# A minibinder on the helices and loops of CasB

The binder covers a patch of CasB where a helix with exposed hydrophobic side chains runs into a largely polar loop, with charged residues along the rim. The target is the CRISPR system CASCADE complex protein CasB, from the Terrabacteria group.

Target sequence: MEDSKLNVYKETAKILRLLDNDRDKPSTKAIFANIRNSINKDSSVNMDALAFVFHNIPEEFLGSNKNLNDYEKAILTAVQMYALHQQAKVDTVLKLDYEEGEKKQNLGDALKTARDKEDDTKALDRRFNAMITSSNFDELSHHLRQMIKLLKAKSDVKVDYASLADDLYWFLKNQREGLKIKWSRSYYKFNKKEGDEKNAKQN

Starting binder, 81 residues: GEIRRFLFYLRLRREADGFEYTLEVEVELEDPDDDDLLDALREFIRRFFREYREARGLDPDDFEDLDAGFFAFEFRELPPQ

Computed backbone of the complex, before any changes:
Amino acid sequence: MEDSKLNVYKETAKILRLLDNDRDKPSTKAIFANIRNSINKDSSVNMDALAFVFHNIPEEFLGSNKNLNDYEKAILTAVQMYALHQQAKVDTVLKLDYEEGEKKQNLGDALKTARDKEDDTKALDRRFNAMITSSNFDELSHHLRQMIKLLKAKSDVKVDYASLADDLYWFLKNQREGLKIKWSRSYYKFNKKEGDEKNAKQN
Amino acid sequence: GEIRRFLFYLRLRREADGFEYTLEVEVELEDPDDDDLLDALREFIRRFFREYREARGLDPDDFEDLDAGFFAFEFRELPPQ
Repeated sequence: MEDSKLNVYKETAKILRLLDNDRDKPSTKAIFANIRNSINKDSSVNMDALAFVFHNIPEEFLGSNKNLNDYEKAILTAVQMYALHQQAKVDTVLKLDYEEGEKKQNLGDALKTARDKEDDTKALDRRFNAMITSSNFDELSHHLRQMIKLLKAKSDVKVDYASLADDLYWFLKNQREGLKIKWSRSYYKFNKKEGDEKNAKQN
Repeated sequence: GEIRRFLFYLRLRREADGFEYTLEVEVELEDPDDDDLLDALREFIRRFFREYREARGLDPDDFEDLDAGFFAFEFRELPPQ
């Protein structure tokens, strides 16, 4: 399909760049705070965060029914996770700029970076597995939030939150098995055992 | 049911050329729940962009990159009449 159609990745990236470019400005910090306060909150608290997100996405993404639609849910959730992760970090936690030939990152790739630093990965693996086996979006969002808090605490890794929005949108479109495979393949990807060149047994 | 009144306000100014647009509306809603407020916000945002594009003389299909130098939004319930 032509990329002139609705593109969750592209539109989320625009929002994220707006926030990230000016993240040190007082007015932007207020927007970040509104977004963080909208996590798990009623609509009266959400209005400022929703207004910010909604006026920054194409009109075609806006719902016309009760409840948030799939576009709104995916984009809002990704922007919320970015705001949660960025809080109290001096450097940006956002990855949107890629070098030539660099493969697009997904959340599994970012979490693998944290996994590679652990001596014992059992606890992280259990949390990851609980997240990717979520049966609905509310369950996924709960586990995702906990995973982002862990990633923030354990690493300085940057996350492509526009890629996250796109993945969340496809989860909502009933591509849950695709998400499970995609994130798991990245998270559990074998490292070549660098430094194993001396593993040749004597004789 | 109870008629409740709400103010929606949005002011947006582009840094690139200084173009600015402001929309302020009062909305009356009967016994609104959270979903009704969500829909009211969506309709306000739709109206804002429709009027914004008309004021700019633009193609209705063109979603502009919001290089906004200024963004101000307000939502509040108004006192009973």

All structures and outcomes here come from a predictive model, and none was measured. Each variant applies edits to the incumbent, the best binder so far.

## Helix 1 across the target's helix and loop

The first variant combines L41F and F73Y. Binder L41, on helix 1, sits among target M47, L50, A51 and F54, while F73, on strand 3, rests against target M47, D48 and A51. Predicted affinity is far lower. The binder cannot be placed reliably, so there are no new contacts to read. Crowding by either larger side chain is plausible, but the pair cannot be separated.

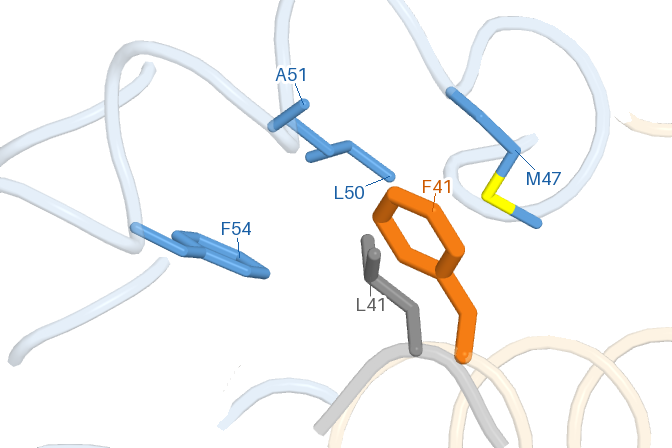
L41F is shown with the old side chain in gray, the new in orange, and target M47, L50, A51 and F54 in blue. Only one of the repeated predictions is pictured each time, with dashes for its possible hydrogen bonds; some don't hold up in repeat predictions, and the text doesn't count them.

R46T replaces an arginine that lies against target E59 and L62 and hydrogen bonds to the backbone of L62 and G63. This variant is predicted to bind much worse. Threonine only grazes E59 and L62, and is probably too short to reach the loop backbone.

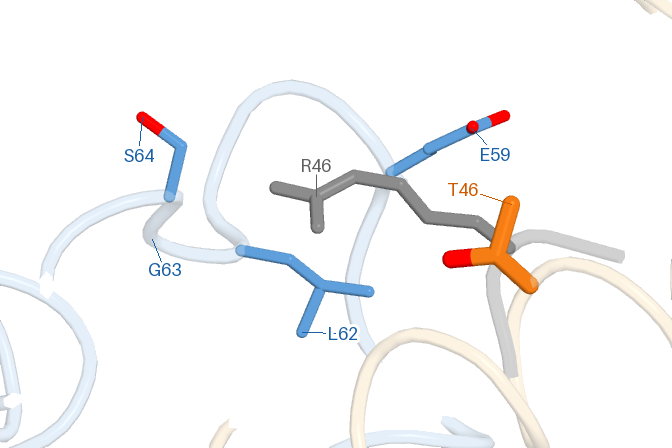
R46T appears beside target E59, L62, G63 and S64.

D34L and I45T come together. Binder D34 lightly brushes target S43, and I45 contacts target F54, H55 and L62. The pair is computed to be unfavorable. Yet L34 now meets target S43, S44 and V45, and T45 keeps its neighbors while adding a hydrogen bond to H55. These contacts do not explain the loss, though burying a polar hydroxyl may carry a cost.

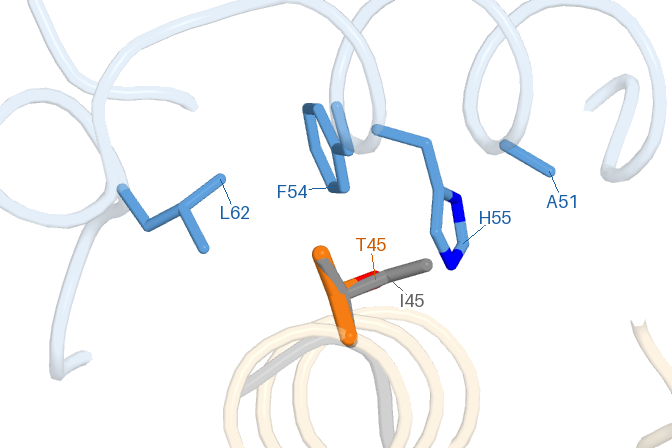
I45T is drawn with target A51, F54, H55 and L62.

D39E is paired with F49K. Binder D39 makes only glancing contact with target S64, N65 and K66, and F49 leans on target H55. Predicted affinity is higher, and both edits enter the incumbent. E39 touches N65 and hydrogen bonds to the K66 backbone. K49 lies along target H55 and E59 and hydrogen bonds to the backbone of F54, H55 and I57. Carbonyls exposed at a helix end suit lysine's ammonium group, which may explain the gain, although neither edit is tested alone.

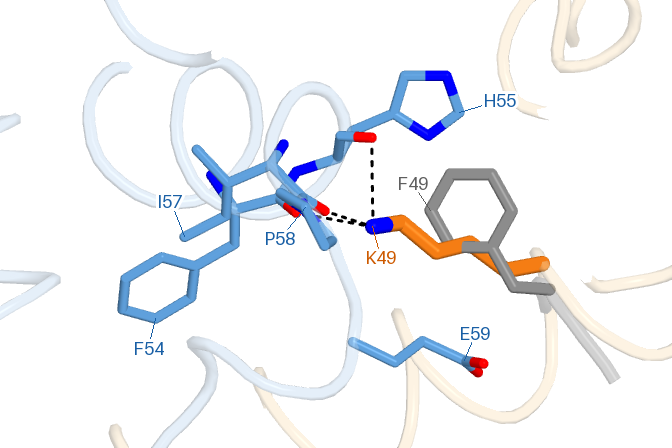
F49K is shown with target F54, H55, I57, P58 and E59.

L41G removes the side chain nestled among target M47, L50, A51 and F54. The edit is computed to be strongly unfavorable. Glycine scarcely reaches M47, and binder F8 also loses its contact with that methionine. The likely cost is a gap in the hydrophobic packing, perhaps compounded by glycine's tendency to destabilize helices.

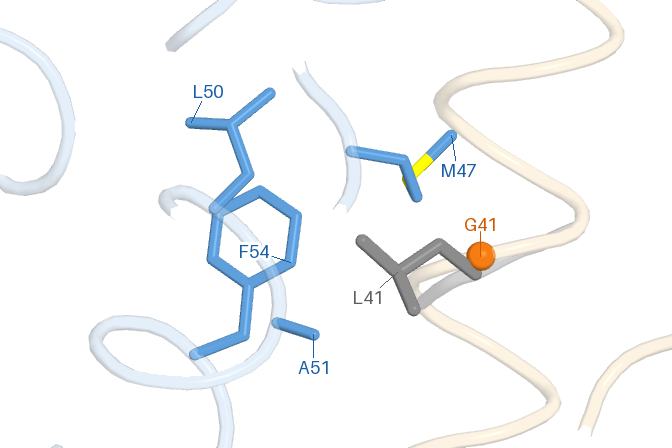
L41G faces target M47, L50, A51 and F54.

E39Q neutralizes the glutamate that touches target N65 and bonds to the K66 backbone. Predicted affinity is about the same, and E39 stays. Glutamine contacts target S64 instead and hydrogen bonds to its backbone, apparently trading one loop interaction for a comparable one.

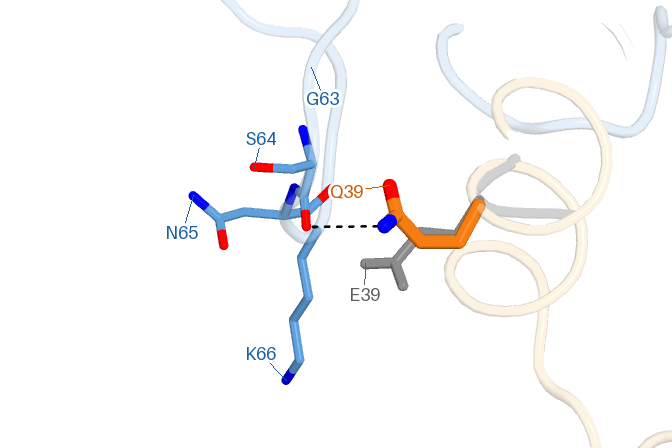
E39Q appears beside target G63, S64, N65 and K66.

## Around target H55 and N56

F71H alters a strand 3 ring that contacts target A51, F52 and H55. The edit is computed to be roughly neutral, so the incumbent keeps F71. Histidine loses A51 but retains F52 and H55, suggesting that a smaller, more polar ring covers this spot adequately.

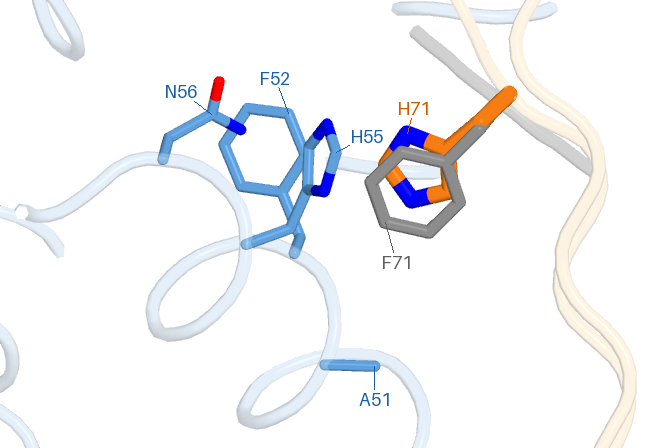
F71H is drawn with target A51, F52, H55 and N56.

K49W replaces the lysine that bonds to the backbone of target F54, H55 and I57. The variant is predicted to bind far worse, and no dependable arrangement of the complex emerges. Tryptophan is bulky and probably cannot reproduce those bonds, an inference consistent with the weaker predicted binding of the starting design, which also has a ring here.

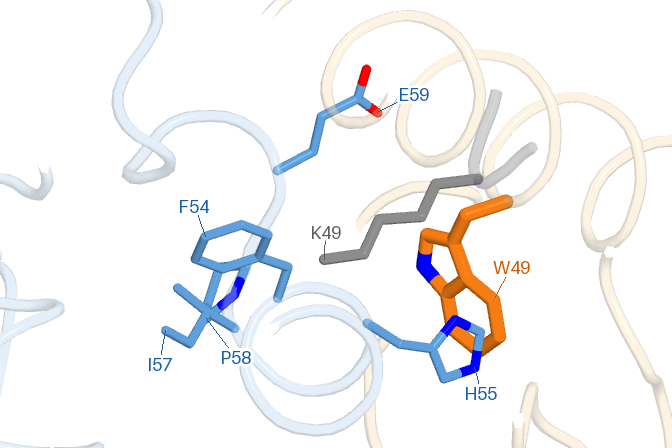
K49W is shown with target F54, H55, I57, P58 and E59.

D67R reverses the charge of a helix 2 residue that hardly contacts target H55. This variant is predicted to bind better and becomes the incumbent. R67 forms a salt bridge with target E11, hydrogen bonds to the N56 backbone and lies against K14. Binder L66 gains a backbone hydrogen bond to target H55, and binder K49 a salt bridge to target E59. These gains seem to outweigh the nearby positive charge of K14.

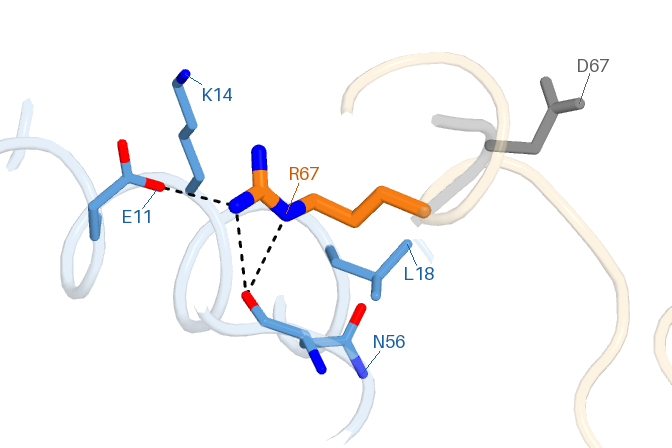
D67R appears among target E11, K14, L18 and N56.

## The rim and the patch around target M47

E39Q is tried on the new incumbent, where the glutamate rests against target S64. Again predicted affinity hardly moves, and the edit is dropped. Glutamine keeps that contact and adds a hydrogen bond to the S64 backbone, which may be worth little where water competes for it.

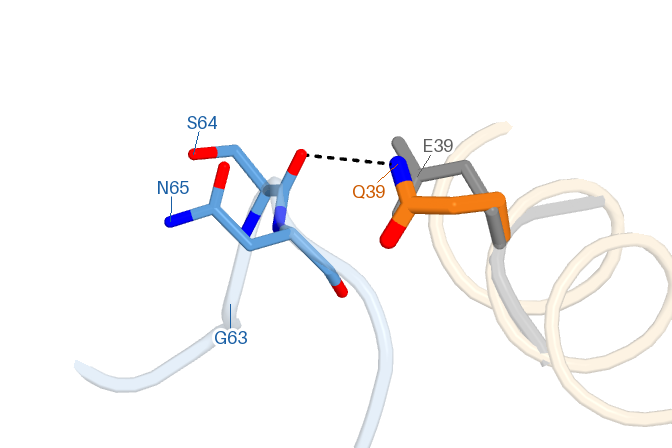
E39Q is drawn with target G63, S64 and N65.

E15N changes a binder loop residue that forms a salt bridge with target K25. The variant is predicted to bind about equally well, and E15 remains. Asparagine has no consistent contact with the target, so this peripheral charge pair probably contributes little.

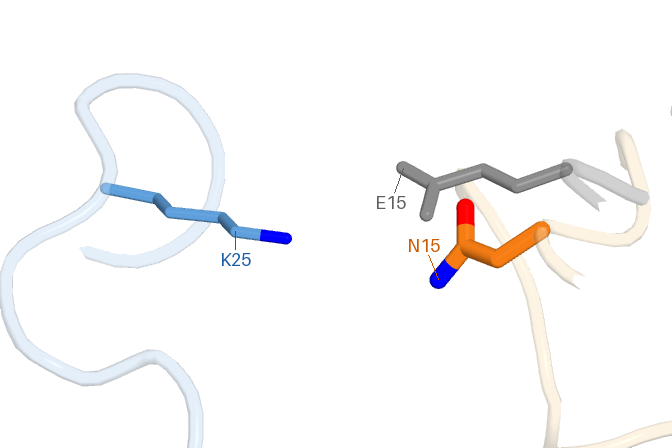
E15N is shown with target K25.

L37V and L41T shorten two leucines on helix 1. L37 only skims target M47, whereas L41 contacts target M47, L50, A51 and F54. Predicted affinity is lower. V37 remains marginal, T41 loses L50 and A51, and binder F8 parts from M47. Thinner packing at position 41 is the likelier cause given L41G, though a cost from V37 cannot be excluded.

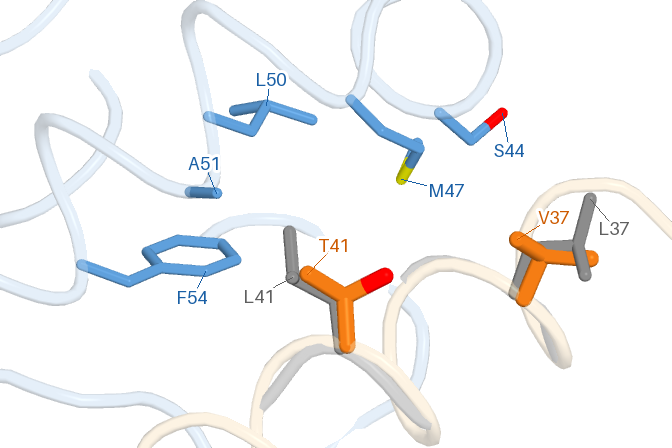
L41T and L37V appear with target S44, M47, L50, A51 and F54.

## Along the target from I57 to E72

R42Y replaces an arginine that contacts target F54 and G63, hydrogen bonds to the backbone of G63, N65 and N67, and forms a salt bridge with E72. The edit is computed to be about neutral, and R42 stays. Tyrosine spreads over target F54, L62, G63, S64 and E72 and hydrogen bonds to E72. Broader packing and a retained polar link may offset the lost backbone bonds.

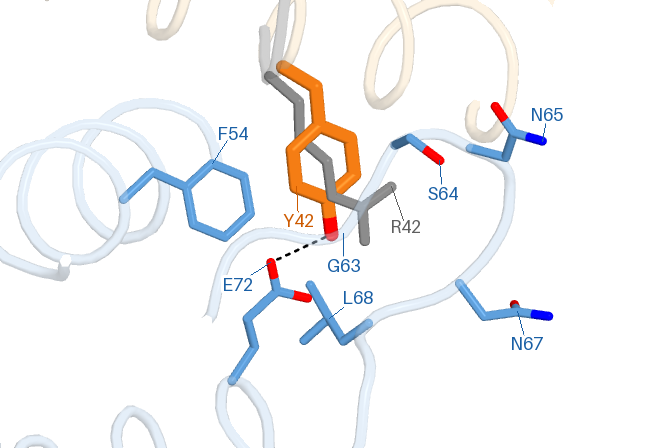
R42Y is shown with target residues including F54, G63, S64 and E72.

F63N removes a helix 2 ring that lies on target N56, I57 and P58. The edit is computed to be favorable and joins the incumbent. Asparagine makes only faint contact with target P58 and E59, while binder E64 gains contact with target K14. The contacts do not clearly explain the gain, but losing the ring may let helix 2 settle more comfortably.

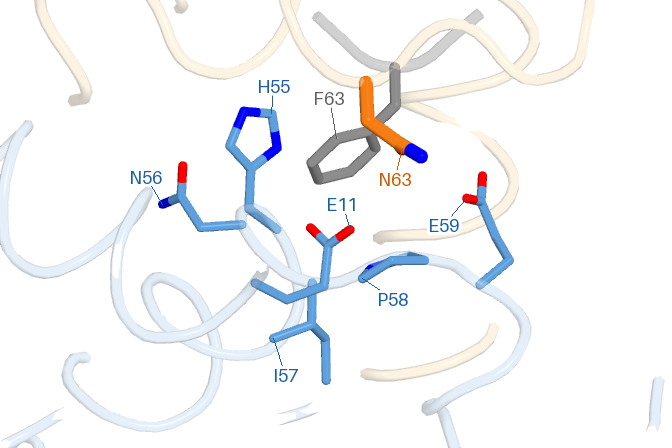
F63N is drawn with target E11 and H55 through E59.

R42M swaps out the arginine that pairs with target E72 and, in this incumbent, bonds to the backbone of G63, N65, K66 and N67. The variant is predicted to bind worse. Methionine still contacts target F54 and G63 but makes none of those polar interactions. Set beside tyrosine, this suggests that position 42 benefits from a hydrogen bond donor for E72.

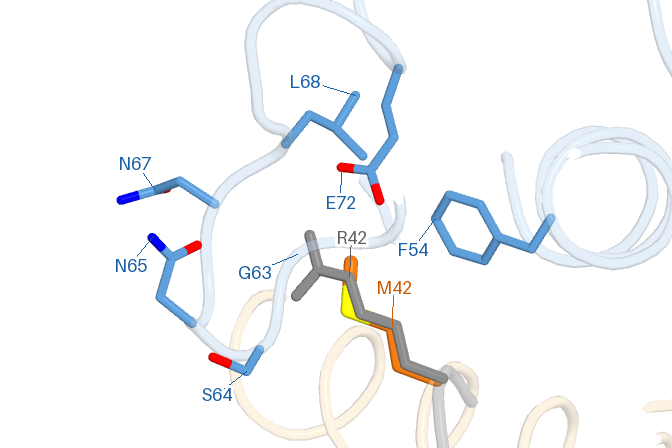
R42M appears with target residues including F54, G63, N67 and E72.

R42E and I45H change that same arginine along with the isoleucine resting on target F54 and H55. Predicted affinity is much lower. E42 keeps contact with F54 and G63 but loses the backbone bonds and brings a negative charge near target E72. H45 touches target A51, F54 and H55 and bonds to the A51 backbone. Charge repulsion and burial of a polar ring could both contribute, in unknown shares.

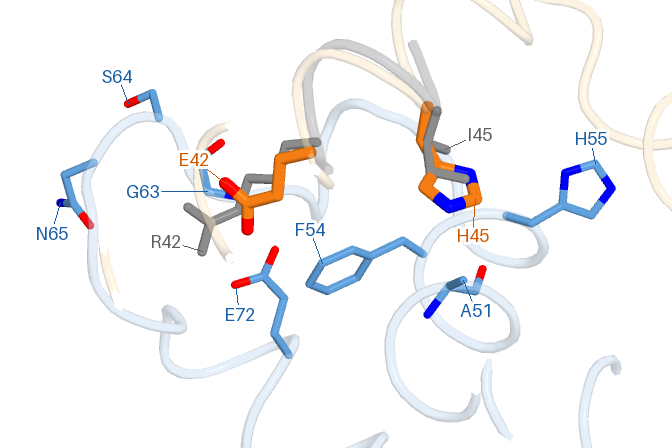
R42E and I45H are shown with target residues including A51, F54, H55 and E72.

## The interface as a whole

The best design carries D39E, F49K, F63N and D67R, and is predicted to bind far better than the start.

Final binder: GEIRRFLFYLRLRREADGFEYTLEVEVELEDPDDDDLLEALREFIRRFKREYREARGLDPDDNEDLRAGFFAFEFRELPPQ

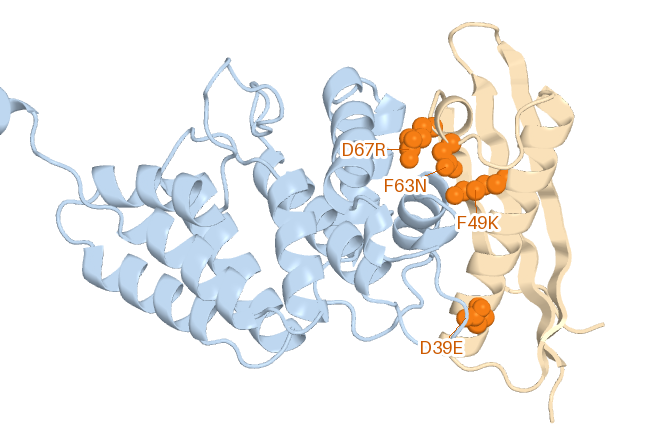
The final complex is shown with the target in pale blue, the binder in pale orange and the changed side chains as orange spheres.

The predictions favor a hydrophobic center over target M47, A51, F54 and H55, with leucine at binder position 41 and, on the evidence of paired edits only, isoleucine at 45. The rings of strand 3 flank this center, and position 71 accepts either phenylalanine or histidine.

Around the center they favor long side chains that donate hydrogen bonds to the target's backbone and acidic residues. These are binder R46 at the loop, K49 at the helix end, R67 near target E11, and arginine or tyrosine at 42 facing target E72. Binder position 63 does better with asparagine than phenylalanine, while 15 and 39 tolerate neutral amides.

The predictions argue against shrinking binder residue 41 or 46, placing a bulky ring at 49, or leaving 42 without a donor. A ring at 41, an acid at 42 and polar residues at 45 also look risky, although each is tested only alongside another edit.